The target is bacterial uL18, a protein of the large ribosomal subunit.

Target sequence: MSKTAQKSVLRERRKKRIRKKIGGGTSERPRLSVFRSDMHVYAQVIDDLNGVTLASVSSFERGNHRRANVEVCQELGKTLAERCKAKNIGAVVFDKNGFAYHGRVKALADGARDGGLQF

Starting nanobody sequence: DVQLVESGGGLVQPGGSLRLSCAASGFTTNDYRMGWFRQAPGKEREFIGAIIWPFGVTYYAVSEKGRFTISRDNSKNTLYLQMNSLRPEDTAVYYCAAVSLKDLGGNLRENAKYWGQGTLVTVSS

The predicted pose of the binder on its target:
């Protein structure tokens, strides 16, 4: 392998490690990260480069004992979009963290899109 | 009623490791975001990282660069900060903080309501 090819391989390896560590979100296009449990849903819009949560929503805002259903998740998505707009965030990179894109996760994403968030 | 108590600070040599603890009492942590800040002499308080307690999800400030790890023990209502490869510039008072996930999304940096008294970490040879 030539010295030029070796430098290219090493550069790509460094880029992959950096992207892995920081998760891919930036201040201009932060990462919308969604998590769910049996009872609750959490979403945050995070600038991975600076380690800052710019906006978030959770179903705990509706109470600890209420299961978050599809309708609640859609409402939370709209609320997240409103909070993003207040911080001049219009576009994000979506990260469903390995959850299937249906049900509550899809509902939150649909609500955020309905509220004007691009992704 | 609500208390956060940091412990585990002390003197450590450069390159060393230290684990800080933050014991929570007066509330259950299961519906909170909790995290760590630090303040070096003459500087403003700096965010280190946080955990979304019920989900176990962590995130960190970029300046941390993988040397620090946040974890929790649900049975003890205790938050941990594992610090590795310590440098003299890590010398600071370390604080834990908490905010309920019920309060407008629970953003710790903007909305932290509860703070500990801090534990001093000194990194010096």
């Amino acid at each position: 392998m030539s010295k030029t090819a070796q430098k290219s391989v090493l550069r790509e390896r460094r880029k992959k490690r950096i992207r892995k560590k920081i998760g891919g979100g930036t201040s201009e296009r932060p990462r919308l990260s969604v998590f769910r449990s049996d009872m609750h849903v959490y979403a945050q819009v995070i600038d991975d480069l600076n380690g800052v949560t710019l906006a978030s929503v959770s179903s705990f805002e509706r109470g600890n004992h209420r299961r978050a259903n599809v309708e609640v998740c859609q409402e939370l998505g709209k609320t997240l979009a409103e909070r993003c707009k207040a911080k001049n965030i219009g576009a994000v990179v979506f990260d469903k963290n390995g959850f299937a894109y249906h049900g509550r996760v899809k509902a939150l994403a649909d609500g955020a899109r309905d509220g004007g968030l691009q992704f | 009623d609500v208390q956060l108590v940091e412990s585990g600070g002390g003197l450590v040599q450069p390159g060393g490791s230290l684990r800080l603890s933050c014991a929570a009492s007066g509330f259950t942590t299961n519906d909170y975001r909790m995290g760590w800040f630090r303040q070096a002499p003459g500087k403003e308080r700096e965010f280190i990282g946080a955990i979304i307690w019920p989900f176990g999800v962590t995130y960190y400030a970029v300046s941390e660069k993988g040397r620090f790890t946040i974890s929790r023990d649900n049975s003890k209502n205790t938050l941990y900060l594992q610090m590795n490869s310590l440098r003299p510039e890590d010398t600071a008072v370390y604080y834990c903080a908490a905010v309920s996930l019920k309060d407008l999304g629970g953003n710790l940096r903007e909305n932290a309501k509860y703070w500990g008294q801090g534990t001093l970490v000194t990194v010096s040879s």

The site centers on the target's strands, which carry aromatic F35 and Y42 and the stretch from G51 to S58, with helical F60 and loop residue N64 alongside. Numbering runs sequentially along each chain and follows no antibody scheme. All structures and binding outcomes here are computed, not measured.

## N107D

In the binder's CDR3, N107 hydrogen-bonds to the backbone of target T53. What happens when N107D turns this amide into an acid?

Computed binding goes up, and this becomes the working design. D107 rests against target V52 and T53 and forms a backbone-to-backbone hydrogen bond with T53. A closer fit along the strand may explain the gain.

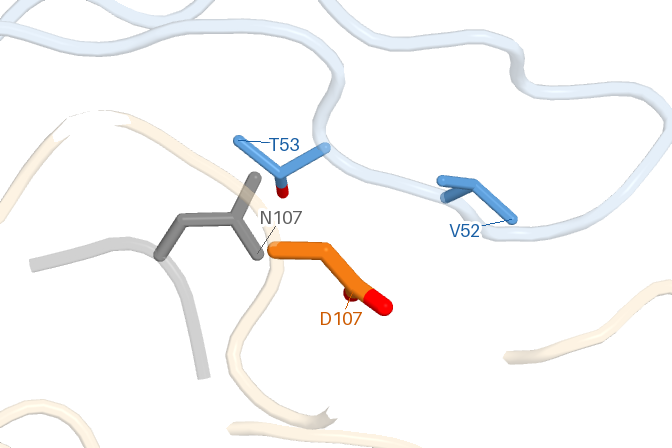
N107D beside target V52 and T53, with the old side chain gray, the new one orange and target residues blue. Here and below, any dashes link polar atoms that lie close in one sampled model; only those that persist from model to model count as bonds in the text.

## G106A

Binder G106 only grazes target T53, A55 and S56. Does adding a methyl group with G106A matter?

Computed binding holds about level, and the mutation is set aside. A106 meets target T53 and A55, but binder D107 loses its backbone hydrogen bond and binder E110 its salt bridge to target K87. These changes may cancel.

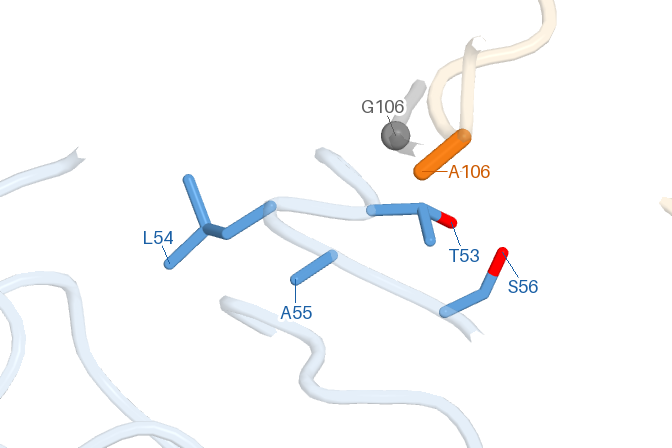
G106A beside target T53, A55 and S56.

## D31F and R33I

In CDR1, D31 touches target F60 and hydrogen-bonds to N64, while binder R33 hydrogen-bonds to target Y42 and S56. How does the hydrophobic pair D31F and R33I fare?

Computed binding goes down sharply, and the binder cannot be placed reliably. Neither new side chain can hydrogen-bond, a plausible cause, though this design cannot separate their effects.

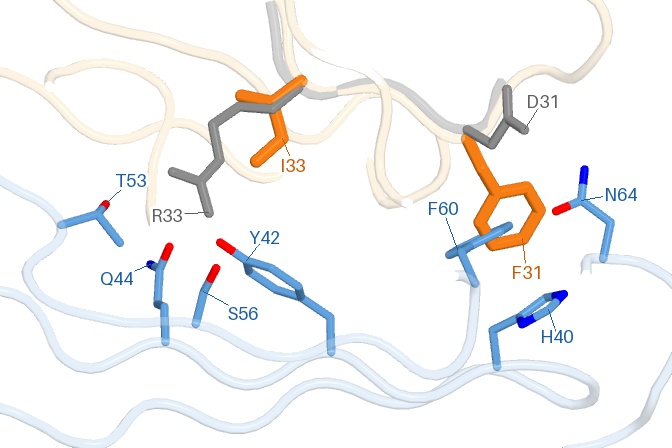
D31F and R33I with target Y42, S56, F60 and N64.

## L104S and G106A

Binder L104 brushes target E61 and R83, and binder G106 lightly touches target T53, A55 and S56. What comes of combining L104S with G106A?

The pair is computed to be favorable and joins N107D in the working design. Both new residues make only faint contact, and the binder's D107 backbone bond and E110 salt bridge are lost, so contacts do not explain the gain. Since G106A alone is neutral, L104S appears to make the difference, perhaps because serine suits charged neighbors better than leucine.

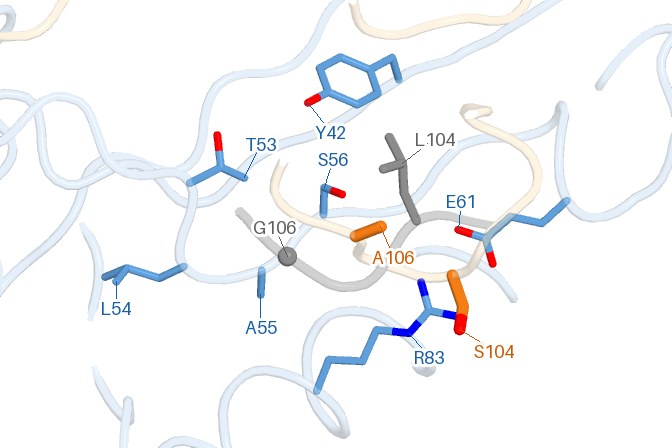
L104S and G106A with target S56, E61 and R83.

## F55Y

In CDR2, F55 nestles among target F35, R36, H40, V41, Y42 and F60. What does the extra hydroxyl of F55Y do?

It is computed to be highly unfavorable, leaving no dependable pose. This aromatic-rich pocket may lack the room or the hydrogen-bond partner a buried hydroxyl needs.

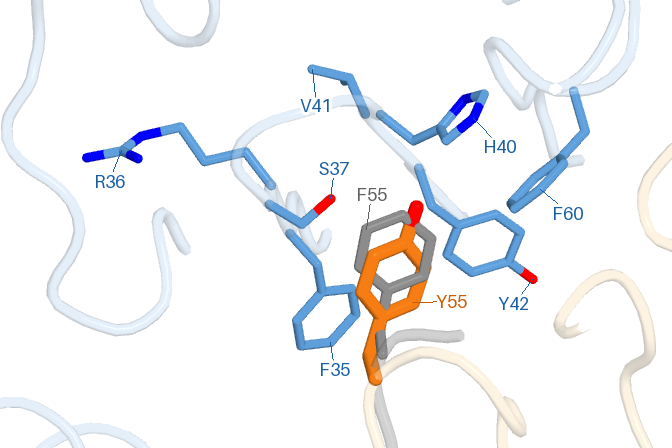
F55Y among target F35, H40, Y42 and F60.

## R33F

Binder R33 hydrogen-bonds to target Y42 and S56. How does an aromatic ring serve here, in R33F?

Computed binding goes down steeply. F33 lies against target Y42, but the arginine's hydrogen bonds disappear, as do those from binder Y59 to target T53 and binder L101 to target S58. Ring packing and a new backbone bond from binder A106 to target S56 apparently cannot compensate.

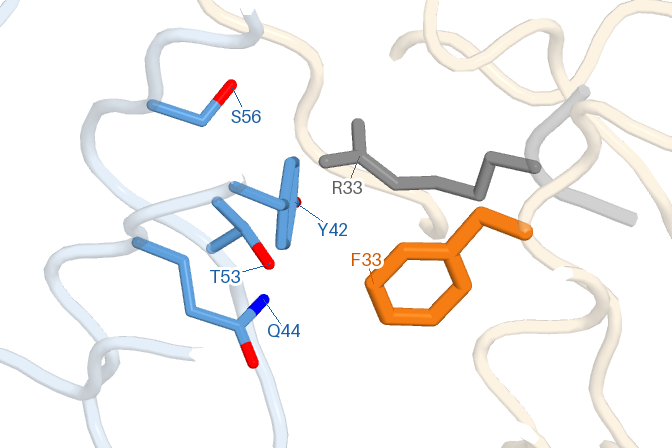
R33F near target Y42 and S56.

## R33I

What if binder R33, with its bonds to target Y42 and S56, undergoes R33I alone?

Computed binding goes down, though less than with phenylalanine. I33 scarcely reaches target Y42, and binder D31 loses its bond to target N64, although CDR3 gains bonds to target E61 and R83. Both replacements suggest that arginine's long, polar side chain matters.

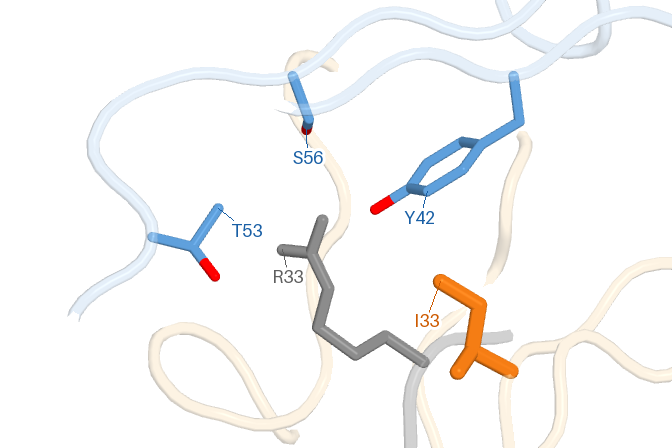
R33I near target Y42, T53 and S56.

## I52L and F55I

Binder I52 leans on target Y42, while binder F55 fills the pocket lined by target F35, Y42 and F60. What follows from I52L and F55I, which keep both positions hydrophobic?

The pair is computed to be strongly unfavorable, and no trustworthy pose emerges. Shape probably matters as well as hydrophobicity, but either mutation could be responsible.

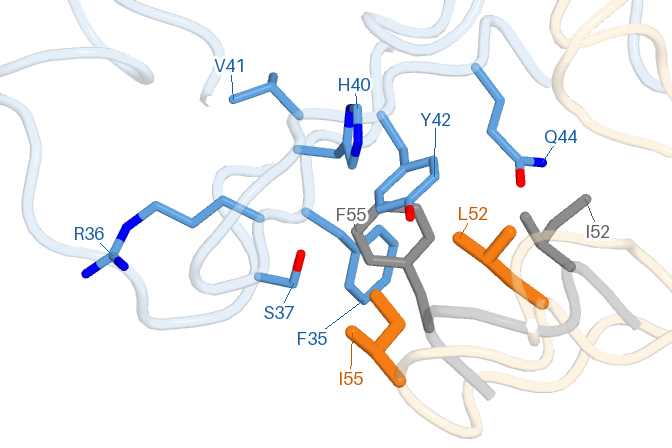
I52L and F55I with target F35, H40 and Y42.

## S104N

Binder S104 makes glancing contact with target E61 and R83. Does the somewhat larger amide of S104N change anything?

Computed binding is essentially unchanged, so serine stays. N104 touches the same residues just as lightly, suggesting that either small polar side chain is acceptable.

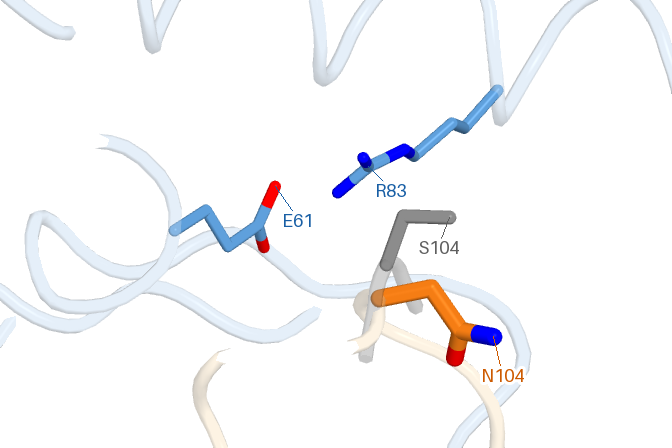
S104N beside target E61 and R83.

## L101N

In CDR3, L101 presses against target F60, and its backbone hydrogen-bonds to target S58. What is the effect of L101N, similar in size but polar?

Computed binding goes down a long way, with the pose left uncertain. An amide is probably a poor substitute for leucine's hydrocarbon against an aromatic ring.

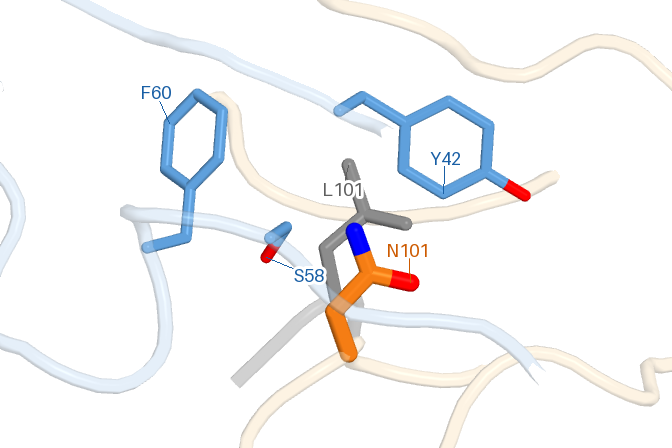
L101N with target Y42, S58 and F60.

## S104W

Binder S104 hardly touches target E61 and R83. What happens when S104W puts a large ring there?

The mutation is computed to be very unfavorable. W104 does contact target R83, but hydrogen bonds from binder D31 to target N64 and binder R33 to target S56 vanish. The bulk may shift the binder enough to loosen CDR1.

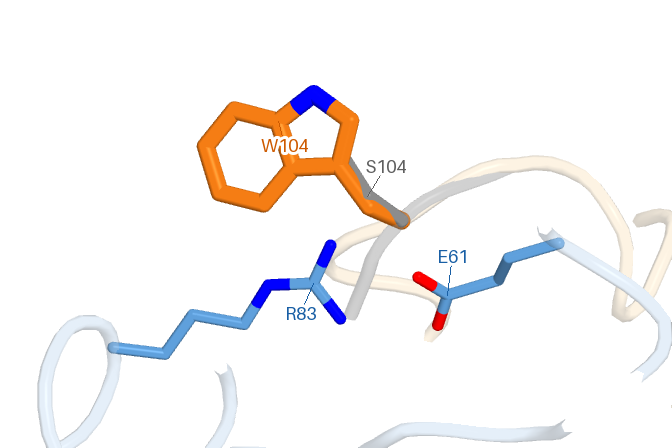
S104W beside target E61 and R83.

## I52V and L101G

Binder I52 contacts target Y42, and binder L101 contacts target F60 and S58. How does the interface respond to shortening both through I52V and L101G?

Computed binding goes down heavily, and no reliable placement is found. Lost packing against the target's aromatic rings is a likely cause, though each mutation's share is unknown.

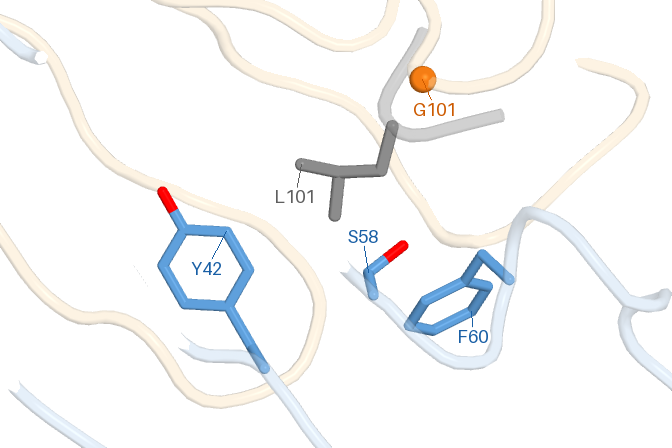
L101G with target Y42, S58 and F60.

## K102L

The binder's K102, in CDR3, lies against target F60. What does removing its charge with K102L do?

The mutation is computed to be unfavorable. L102 still meets target F60, but binder D31 loses its hydrogen bond to target N64. A branched side chain may fit this corner less well than slender, flexible lysine.

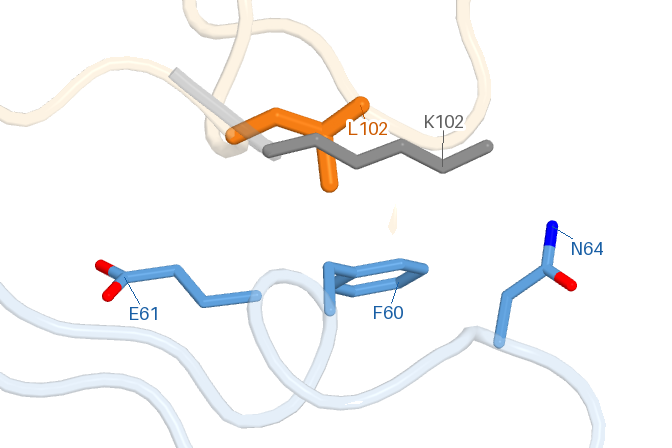
K102L near target F60, E61 and N64.

## K102N and R109Y

Binder K102 touches target F60, while binder R109 hydrogen-bonds to the backbone of target G51 and rests on V52. Where do K102N and R109Y lead?

Computed binding goes down greatly. N102 only skims target F60 and E61, binder Y109 finds no lasting contact, and binder D31 again loses its bond to target N64. Both long side chains may be useful for their reach, but neither mutation is tested alone.

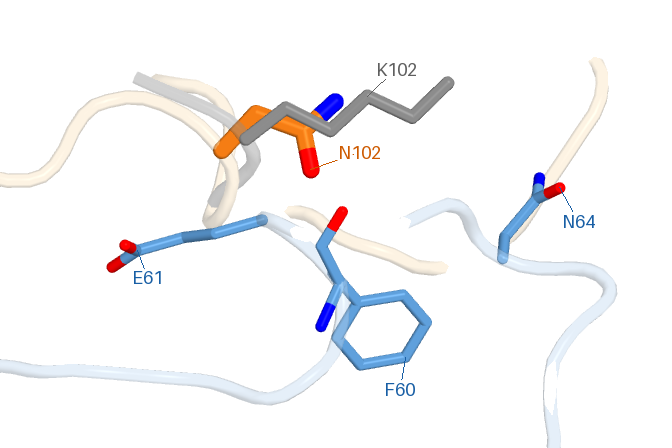
K102N near target F60, E61 and N64.

## L101V

Binder L101 sits against target F60, with a backbone bond to target S58. How does L101V, shorter but still hydrophobic, compare?

It is computed to be strongly unfavorable and yields no credible pose. Taken with L101N, this suggests that the position needs both leucine's length and its nonpolar character.

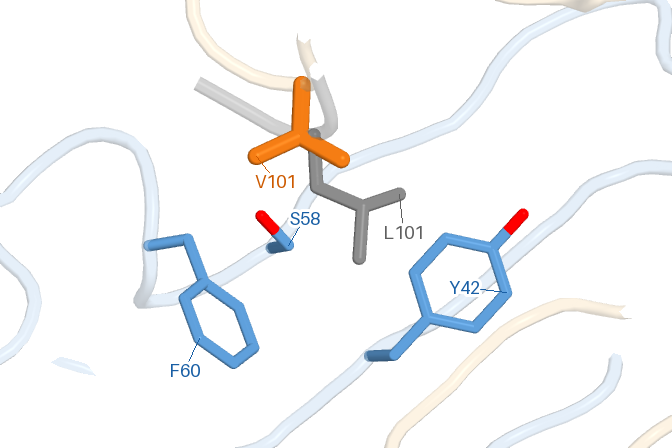
L101V with target Y42, S58 and F60.

## V99G

Binder V99, early in CDR3, has no consistent contact with the target. What does removing its side chain with V99G do?

Computed binding goes up sharply, and the mutation enters the working design. G99 makes no steady contact either, but binder K102 gains a hydrogen bond to target N64, binder A106 settles against target S56, and binder V62 shifts from target L49 to N50. Binder Y59 and L101 lose their hydrogen bonds. Glycine may let the loop seat differently, though the contacts alone do not explain so large a gain.

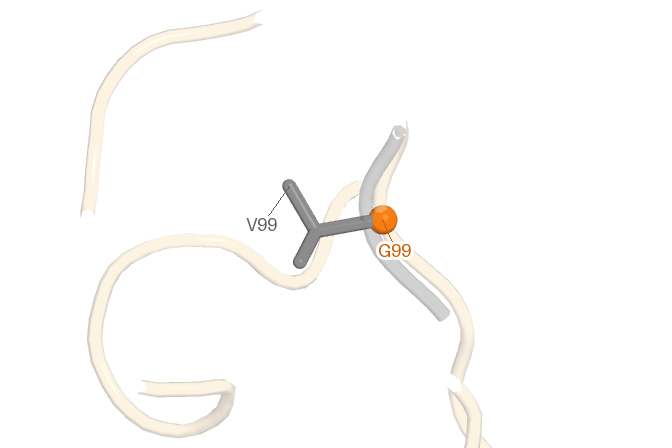
V99G, with no target residue close enough to be drawn.

## I52W and R109L

Binder I52 touches target Y42, and binder R109 engages target G51 and V52. What results from I52W together with R109L?

Computed binding goes down steeply, and the binder's position becomes uncertain. Tryptophan may crowd target Y42, and leucine cannot supply arginine's side-chain hydrogen bond. Either or both could be the cause.

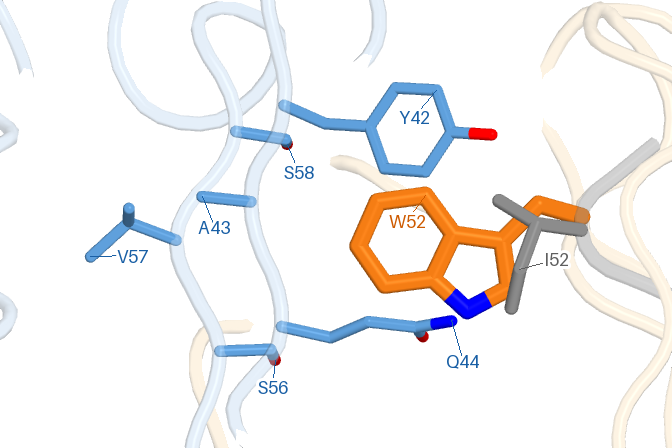
I52W with target Y42, Q44 and S56.

## Y59H

In CDR2, Y59 rests on target I46. What difference does the smaller, more polar ring of Y59H make?

Computed binding stays about the same, and tyrosine is kept. H59 also rests on target I46, although binder L101 loses its packing against target Y42. Either ring seems adequate.

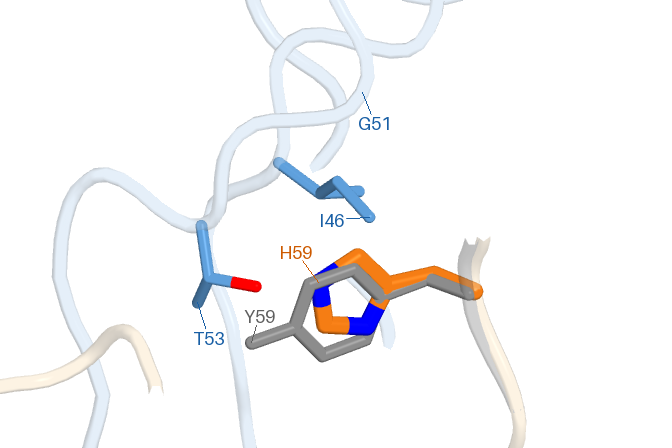
Y59H near target I46, G51 and T53.

## What this target wants

The best design overall carries V99G, L104S, G106A and N107D. Its computed binding is far above that of the start, and its interface is predicted with confidence.

Final sequence: DVQLVESGGGLVQPGGSLRLSCAASGFTTNDYRMGWFRQAPGKEREFIGAIIWPFGVTYYAVSEKGRFTISRDNSKNTLYLQMNSLRPEDTAVYYCAAGSLKDSGADLRENAKYWGQGTLVTVSS

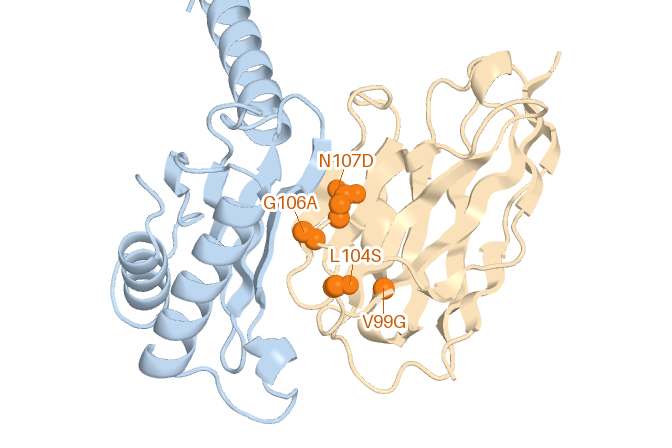
The final complex, with the target pale blue, the binder pale orange and side chains that differ from the start as orange spheres.

The predictions favor a closely fitted hydrophobic center: binder F55 in the pocket around target F35, Y42 and F60, and binder L101 against target Y42 and F60. Around it they favor long, basic side chains, with binder R33 bonding to target S56 and binder K102 reaching target F60 and N64, as well as aspartate at binder position 107 beside target V52 and T53. Binder D31, I52 and R109 also look worth keeping, though they are changed only in pairs.

Elsewhere on the binder, the predictions prefer glycine at 99 and a small polar residue at 104, and accept glycine or alanine at 106 and tyrosine or histidine at 59. They argue against adding a hydroxyl at 55, shortening 101 or making it polar, placing hydrophobic residues at 33 or 102, and putting bulk at 104.